A tyrosine on a helix of the target, a lipocalin-like domain-containing protein from leotiomyceta, was the landmark of this site: all three CDR loops of the starting nanobody (VHH) met it. The structures and binding effects described here were computed rather than measured, and may be mistaken.

Target: MSSQQLPLGEWVKQVNDAIFYQPKDEVALKALNEDVDSSLVVKLNHSVFTYEEMKGGVLYIRGSGGMTLNSVSEVLKWDDTEKQGGVVAHLTTFTTKNNENGQEAKKTSLITSTVKWIDGRRKLTELVEVEIEE

Starting nanobody: QVQLVESGGALVQPGGSLRLSCAASGFTVGSAFMSWYRQAPGKEREWVAAINRGDGSTSYEDSVKGRFTISRDDARNTVYLQMNSLKPEDTAVYYCARINEDSSSLKIYWGQGTQVTVSS

Computed backbone of the complex, before any changes:
């Protein structure tokens, strides 16, 4: 089955899994190249990152000790009338590790993902996140 | 204060080689995630290569794999980008970058850049 046929919220979770939770960096880079549009803007609290900055940030996080997903819930979704894109909000909890100092951080994030149909497929075009650390 | 100073950019012919240096101060490169980015005329800055803190594992953008090598010298606190088999498409300003997490947010520290020109 094509991943482009999934419900929007499930498709976004699948993309996030490839980028952040799959163990091989090659899988993450492939998802970043194919499922994320190069015009992507990430707004995280007060910070703004471009697509290329996010790519570096993803590799940084993965190299630090990675992320463990603790929970994810779809909060709200608006489907495009064409049913190929839309906007979906997820509430996630996850743990990050820093292997250099042994620290773990538990985090809660509300993420709104914008998905558009570009060049014959779904692509992420904007992420807006409110993230807090416990 | 974190500072990154790139050097080594030059005009070279296609097929040539060049080594870029990024001298760091205010932190130890061996304990940092270091990257090279480049920005070609009229394009957005793009990621090229990274070297992980600790074990020094590396990753590369597909278009430079096999031609470029990122490395570091902890004693000189310097990161390098060895560029071989240069192509006109590699023409860009090359930036050294450090990514760090500060109070629950990622920060990217940039150098001022060094110009690489590959004339066809």

Numbering runs sequentially along each chain, not by an antibody scheme. The tyrosine was target Y60, surrounded by binder F33, R53, I99, E101 and L106. Binder framework residues met target E52, E53 and K55 further along the helix. Each design was compared with its parent, the best design up to that point.

## Design 1: F33V

For F33V, the expected binding was far weaker than the parent's. In CDR1, binder F33 had rested against target L59 and Y60. With valine, no reliable complex emerged, so there were no new contacts to inspect. A short, branched side chain probably could not cover the nonpolar surface that the ring had covered.

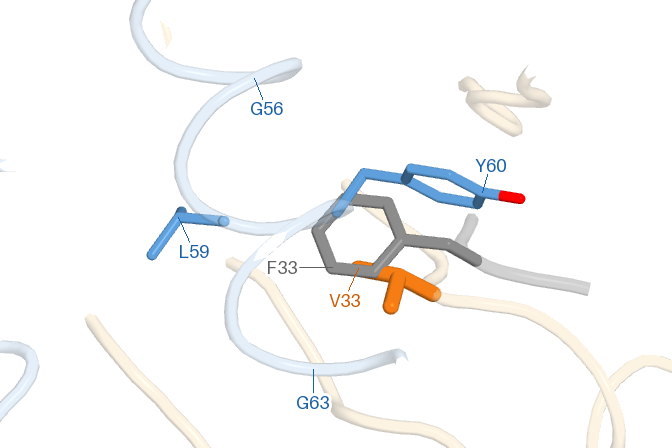
The F33V mutation, with the old side chain gray, the new one orange, and target G56, L59, Y60 and G63 blue. Each close-up shows one of several predicted models, with close polar atoms joined by dashes; the discussion ignores those that don't recur across predictions.

## Design 2: R53A

R53A greatly enhanced predicted binding. The CDR2 arginine had contacted target Y60, hydrogen-bonded to target S64 and formed a salt bridge with target E100, whereas alanine only grazed target N99. Elsewhere, binder R98 took up a salt bridge with E100, and binder L106 lost contact with target F49.

The arginine may have cost more in crowding or lost flexibility than its contacts repaid, especially with another residue able to pair with that glutamate. A well-connected side chain is not necessarily a helpful one. This design became the parent.

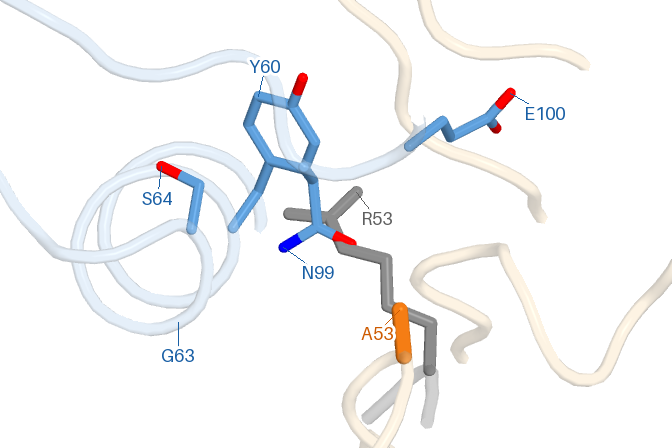
R53A beside target Y60, G63, S64, N99 and E100.

## Design 3: F33H

With F33H, predicted affinity fell sharply. The binder's phenylalanine had lain against target L59 and Y60, and the histidine variant could not be placed with confidence. Histidine keeps a flat ring but is smaller and more polar, which likely suited this greasy patch poorly.

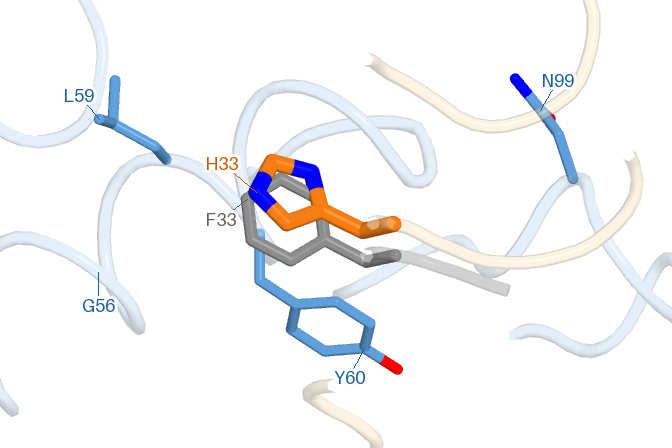
F33H near target G56, L59, Y60 and N99.

## Design 4: F33V

F33V, now evaluated on the R53A parent, badly hurt modelled binding. The contacts of binder F33 with target L59 and Y60 again gave way to an uncertain placement. Removing the CDR2 arginine had apparently made valine no more acceptable.

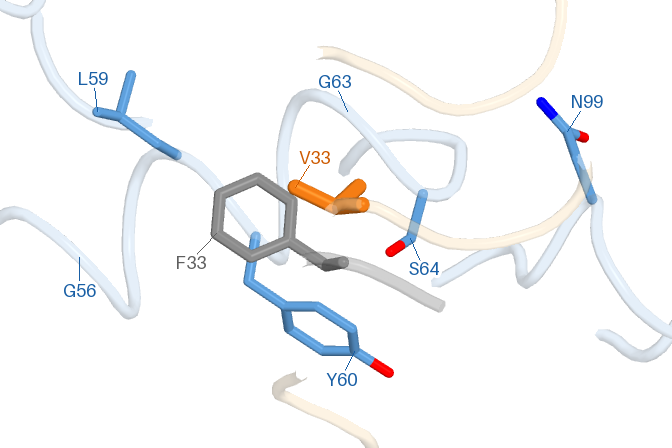
F33V among target residues including L59, Y60 and S64.

## Design 5: A53S and L106K

The A53S, L106K variant was expected to bind much more weakly than the parent. Binder A53 had brushed target N99, while L106 in CDR3 had sat against target Y60 and I61. No dependable binding arrangement was found for the pair. Putting a charge into leucine's nonpolar setting seems the likelier cause, but neither mutation was tested alone.

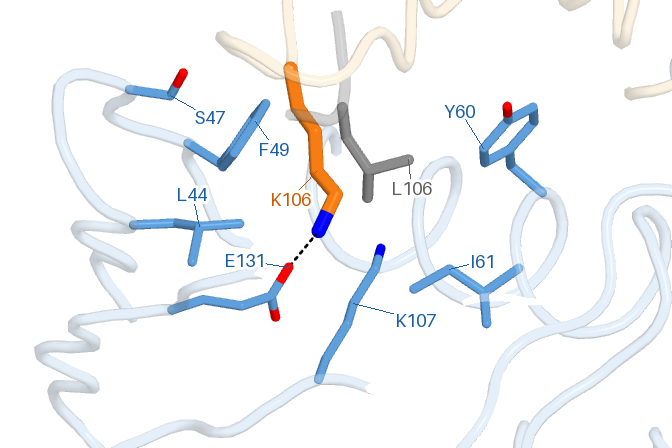
L106K with its target neighbours, including F49, Y60, I61 and K107.

## Design 6: N100T and S105G

Together, N100T and S105G enhanced predicted binding. Both lay in CDR3 and met the target only lightly. Binder N100 had skimmed target Y60, N98 and E100, and threonine stayed near Y60 and E100. At binder position 105, a faint contact with target N45 became one with target E131.

Binder L106 regained target F49, while binder E101 lost its backbone hydrogen bond to target Y60. These contacts did not clearly explain the gain, though glycine may have let the loop settle more comfortably. Both mutations were carried forward.

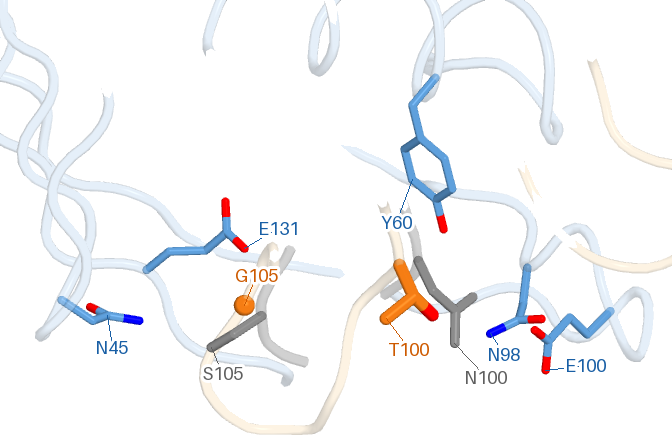
N100T and S105G alongside target N45, Y60, N98, E100 and E131.

## Design 7: F33I

F33I sent computed affinity far below the parent's. Isoleucine kept the contact with target Y60 but lost target L59, and binder E101 ended up close to the like-charged target E131. Being hydrophobic seemed insufficient at this position, where the reach and flat face of phenylalanine probably mattered too.

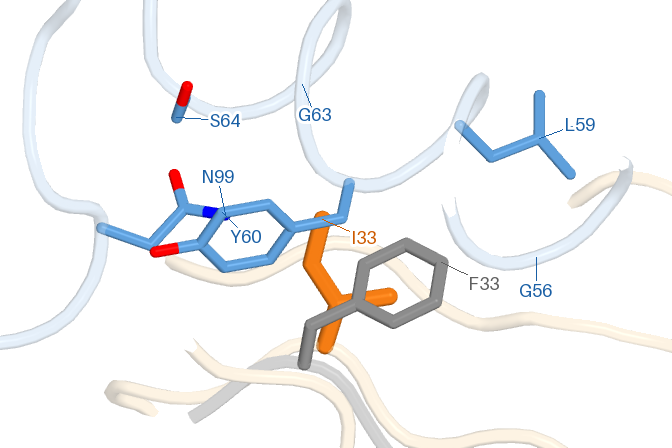
F33I facing target residues including G56, L59, Y60 and G63.

## Design 8: L106M

L106M neither helped nor hurt predicted binding appreciably. The binder's leucine had touched target F49, G57 and Y60, and methionine retained F49 and G57. A flexible nonpolar side chain of similar size appeared to be an adequate substitute. The parent kept leucine.

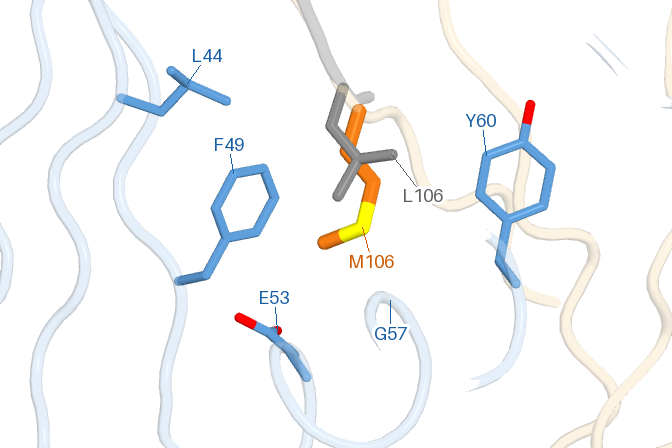
L106M next to target L44, F49, E53, G57 and Y60.

## Design 9: I108R

For I108R, binding was expected to be weaker than the parent's. In CDR3, I108 had leaned on target F49 and E53. Arginine kept the F49 contact, formed a salt bridge with E53 and hydrogen-bonded to the backbone of target V48.

However, the nanobody shifted. Binder F33 left target L59 and picked up target E53, G56 and G57, while target E52 lost its backbone hydrogen bond from binder Y37 and its contact with binder E46. The new polar interactions probably did not make up for that displacement.

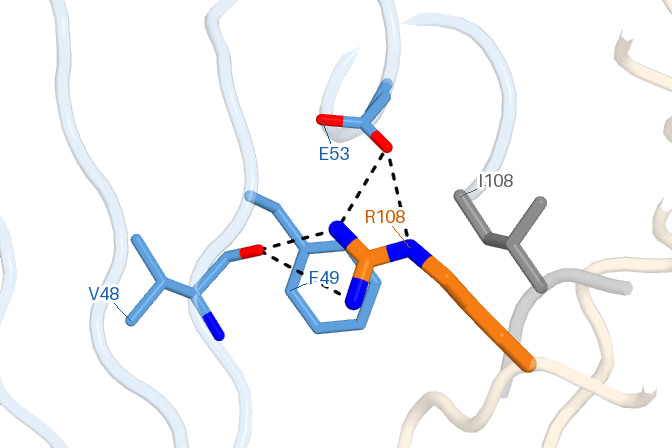
I108R against target V48, F49 and E53.

## Design 10: L106V and K107S

The CDR3 pair L106V and K107S diminished predicted binding. Of target F49, G57 and Y60, which leucine had reached, valine kept only Y60. Binder K107 had grazed target S47, and serine made no lasting contact. Set beside the methionine result, this suggested that position 106 needed length, although the lost lysine could also have contributed.

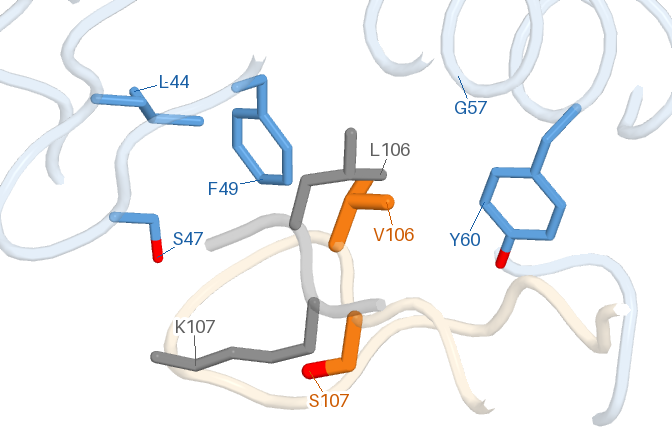
L106V and K107S with target L44, S47, F49, G57 and Y60.

## Design 11: S57K and E101Q

With S57K and E101Q, predicted affinity went up. Binder S57 in CDR2 had made no stable contact, whereas lysine reached target D25 to form a salt bridge. In CDR3, E101 had rested on target Y60 and paired with target K107. Glutamine gave up that salt bridge but lay against target Y60 and T96. It also hydrogen-bonded to Y60 through both its backbone and its side chain, and to the backbone of target G65.

Binder I99 gained contact with target G57, and the backbone of binder D102 bonded to target K107. Binder Y37 moved its hydrogen bond from the backbone of target E52 to that of E53. Either mutation could plausibly have helped, and both entered the new parent.

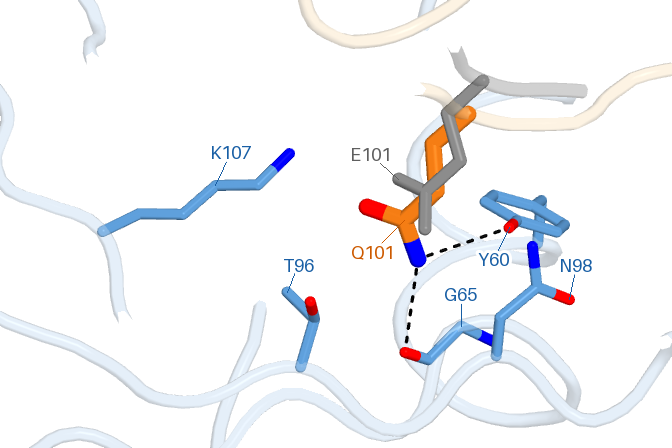
E101Q amid target Y60, G65, T96, N98 and K107.

## Design 12: T100M and Q101Y

T100M with Q101Y hurt modelled binding severely. In this parent, binder T100 had hydrogen-bonded to target E100, while methionine merely brushed target Y60. Tyrosine kept the backbone bond to Y60 and found target E131, but lost glutamine's other interactions with target Y60, G65 and T96.

Binder Y37 also lost its bond to target E53, and binder L106 its contact with target G57. The bulkier pair probably disrupted a closely fitted polar network.

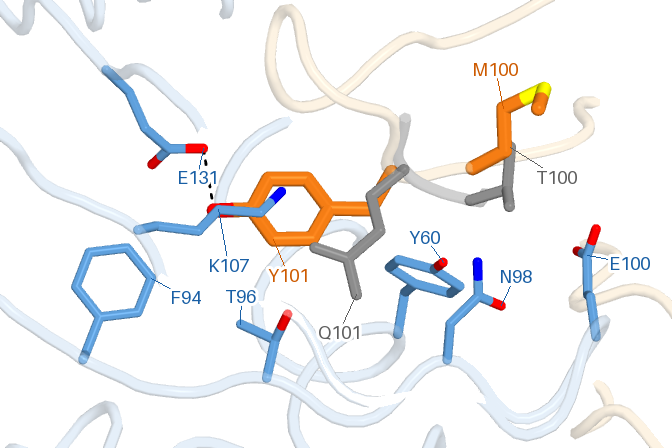
Q101Y and T100M near target residues including Y60, T96, E100 and E131.

## Design 13: F33H

On the current parent, F33H was expected to weaken binding. This time histidine stayed against target L59 and Y60, though it lacked phenylalanine's contact with target S64. Binder I99 lost target G57, and the bond from binder Y37 returned to the backbone of target E52. The penalty was milder than in design 3, perhaps because the rest of the interface now held the nanobody in place.

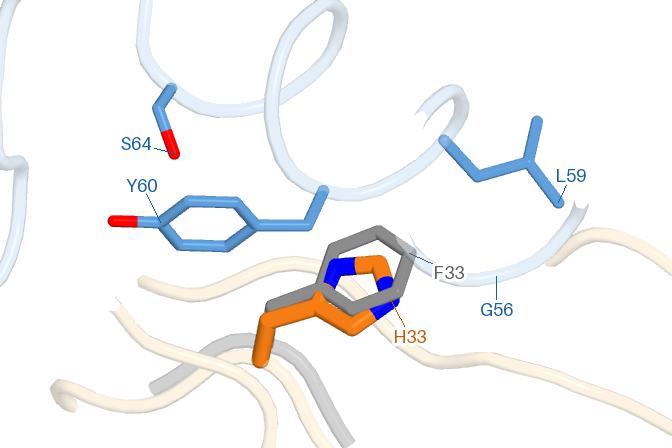
F33H beside target G56, L59, Y60 and S64.

## Design 14: A32H and S104N

A32H and S104N greatly diminished predicted binding. In CDR1, histidine pressed against target E100, which alanine had only skimmed. In CDR3, asparagine preserved serine's backbone hydrogen bond to target N45. Binder Y37 switched from the backbone of target E53 to that of E52, but these modest changes did not explain so large a loss.

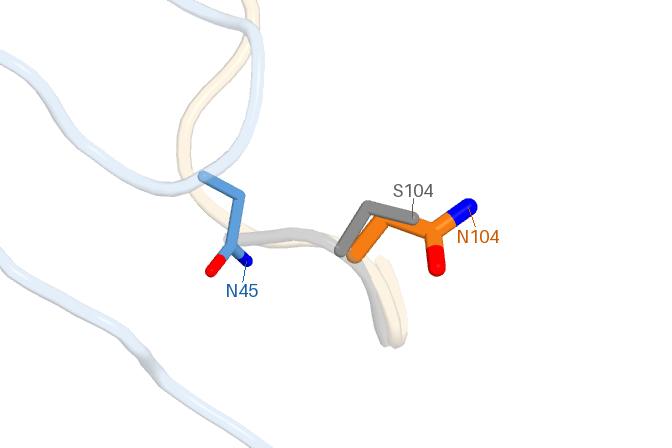
S104N next to target N45.

## Design 15: T100G and Q101R

Computed affinity went down with T100G and Q101R. Glycine removed the binder's hydrogen bond to target E100 and only grazed target Y60. Arginine still lay on Y60, but lost glutamine's hydrogen bonds and brought a positive charge close to target K107.

Binder D102 lost its bond to that lysine, binder S103 left target E133, and binder Y37 reverted to target E52. Repulsion and missing hydrogen bonds were both plausible causes.

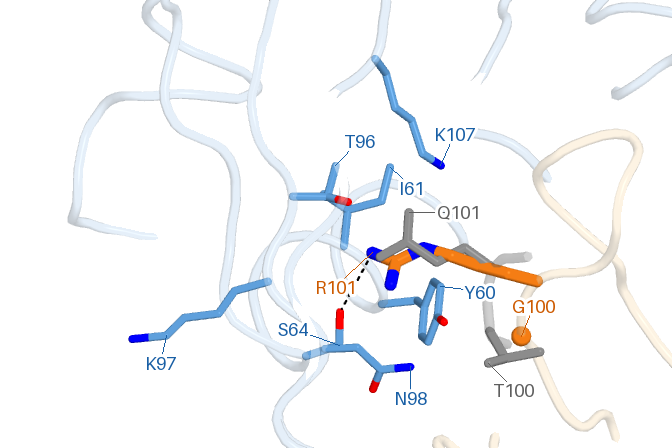
Q101R and T100G among target residues including Y60, T96 and K107.

## Design 16: N52T and S104Q

N52T and S104Q, evaluated together, hurt predicted binding. Binder N52 in CDR2 had lightly touched target L59, G63 and S64, and threonine no longer reached L59. Glutamine at binder position 104 lost serine's backbone hydrogen bond to target N45, leaving a faint contact. Binder S103 also left target E133, and binder Y37 moved back to target E52. This stretch of CDR3 may have loosened, though the effects of the two mutations could not be separated.

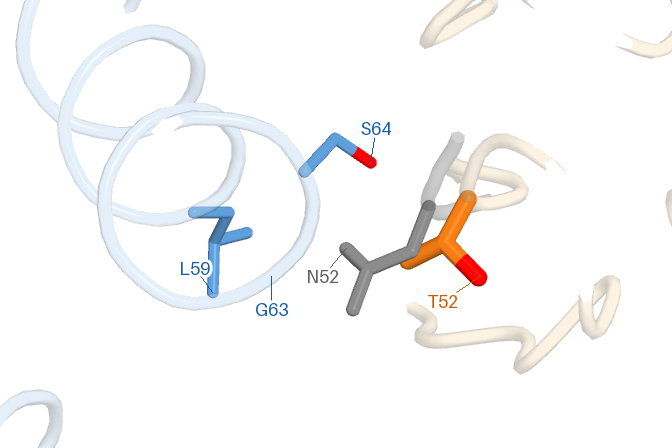
N52T by target L59, G63 and S64.

## The best design and what the predictions favored

Design 11 ranked highest, carrying R53A, S57K, N100T, E101Q and S105G. Its interface was modelled confidently, and its predicted binding was far better than the starting nanobody's.

Final sequence: QVQLVESGGALVQPGGSLRLSCAASGFTVGSAFMSWYRQAPGKEREWVAAINAGDGKTSYEDSVKGRFTISRDDARNTVYLQMNSLKPEDTAVYYCARITQDSSGLKIYWGQGTQVTVSS

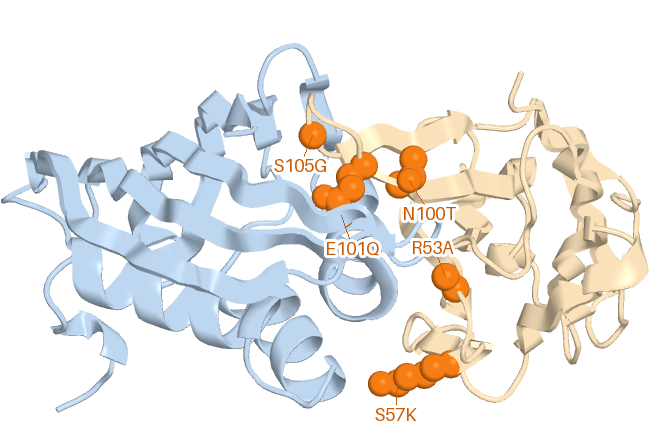
The whole final complex, with the target pale blue, the binder pale orange and the side chains that differ from the start as orange spheres.

The predictions favored a nonpolar core around target F49, L59 and Y60. Phenylalanine at binder position 33 was the clearest preference, beating valine, isoleucine and histidine. Leucine or methionine suited position 106, and isoleucine did better than arginine at 108. Binder I99 and the framework residues Y37, E46, W47, E61 and W110 also held the target helix, but were never varied.

Around that core, the favored binder had a small alanine at 53, whose backbone bonded to target S64, with R98 and T100 engaging target E100. It also had a neutral Q101 hydrogen-bonding to target Y60 and G65, a lysine at 57 reaching target D25, and glycine at 105. The gains at 57, 100, 101 and 105 came in pairs, so their individual shares remained uncertain.

The predictions argued against replacing binder F33, and against arginine at 53 or 108 despite the salt bridges it made. Less firmly, since the evidence came from paired mutations, they disfavored a short or charged residue at 106, bulky residues at 100 and 101, larger amides at 104, and a positive charge beside target K107.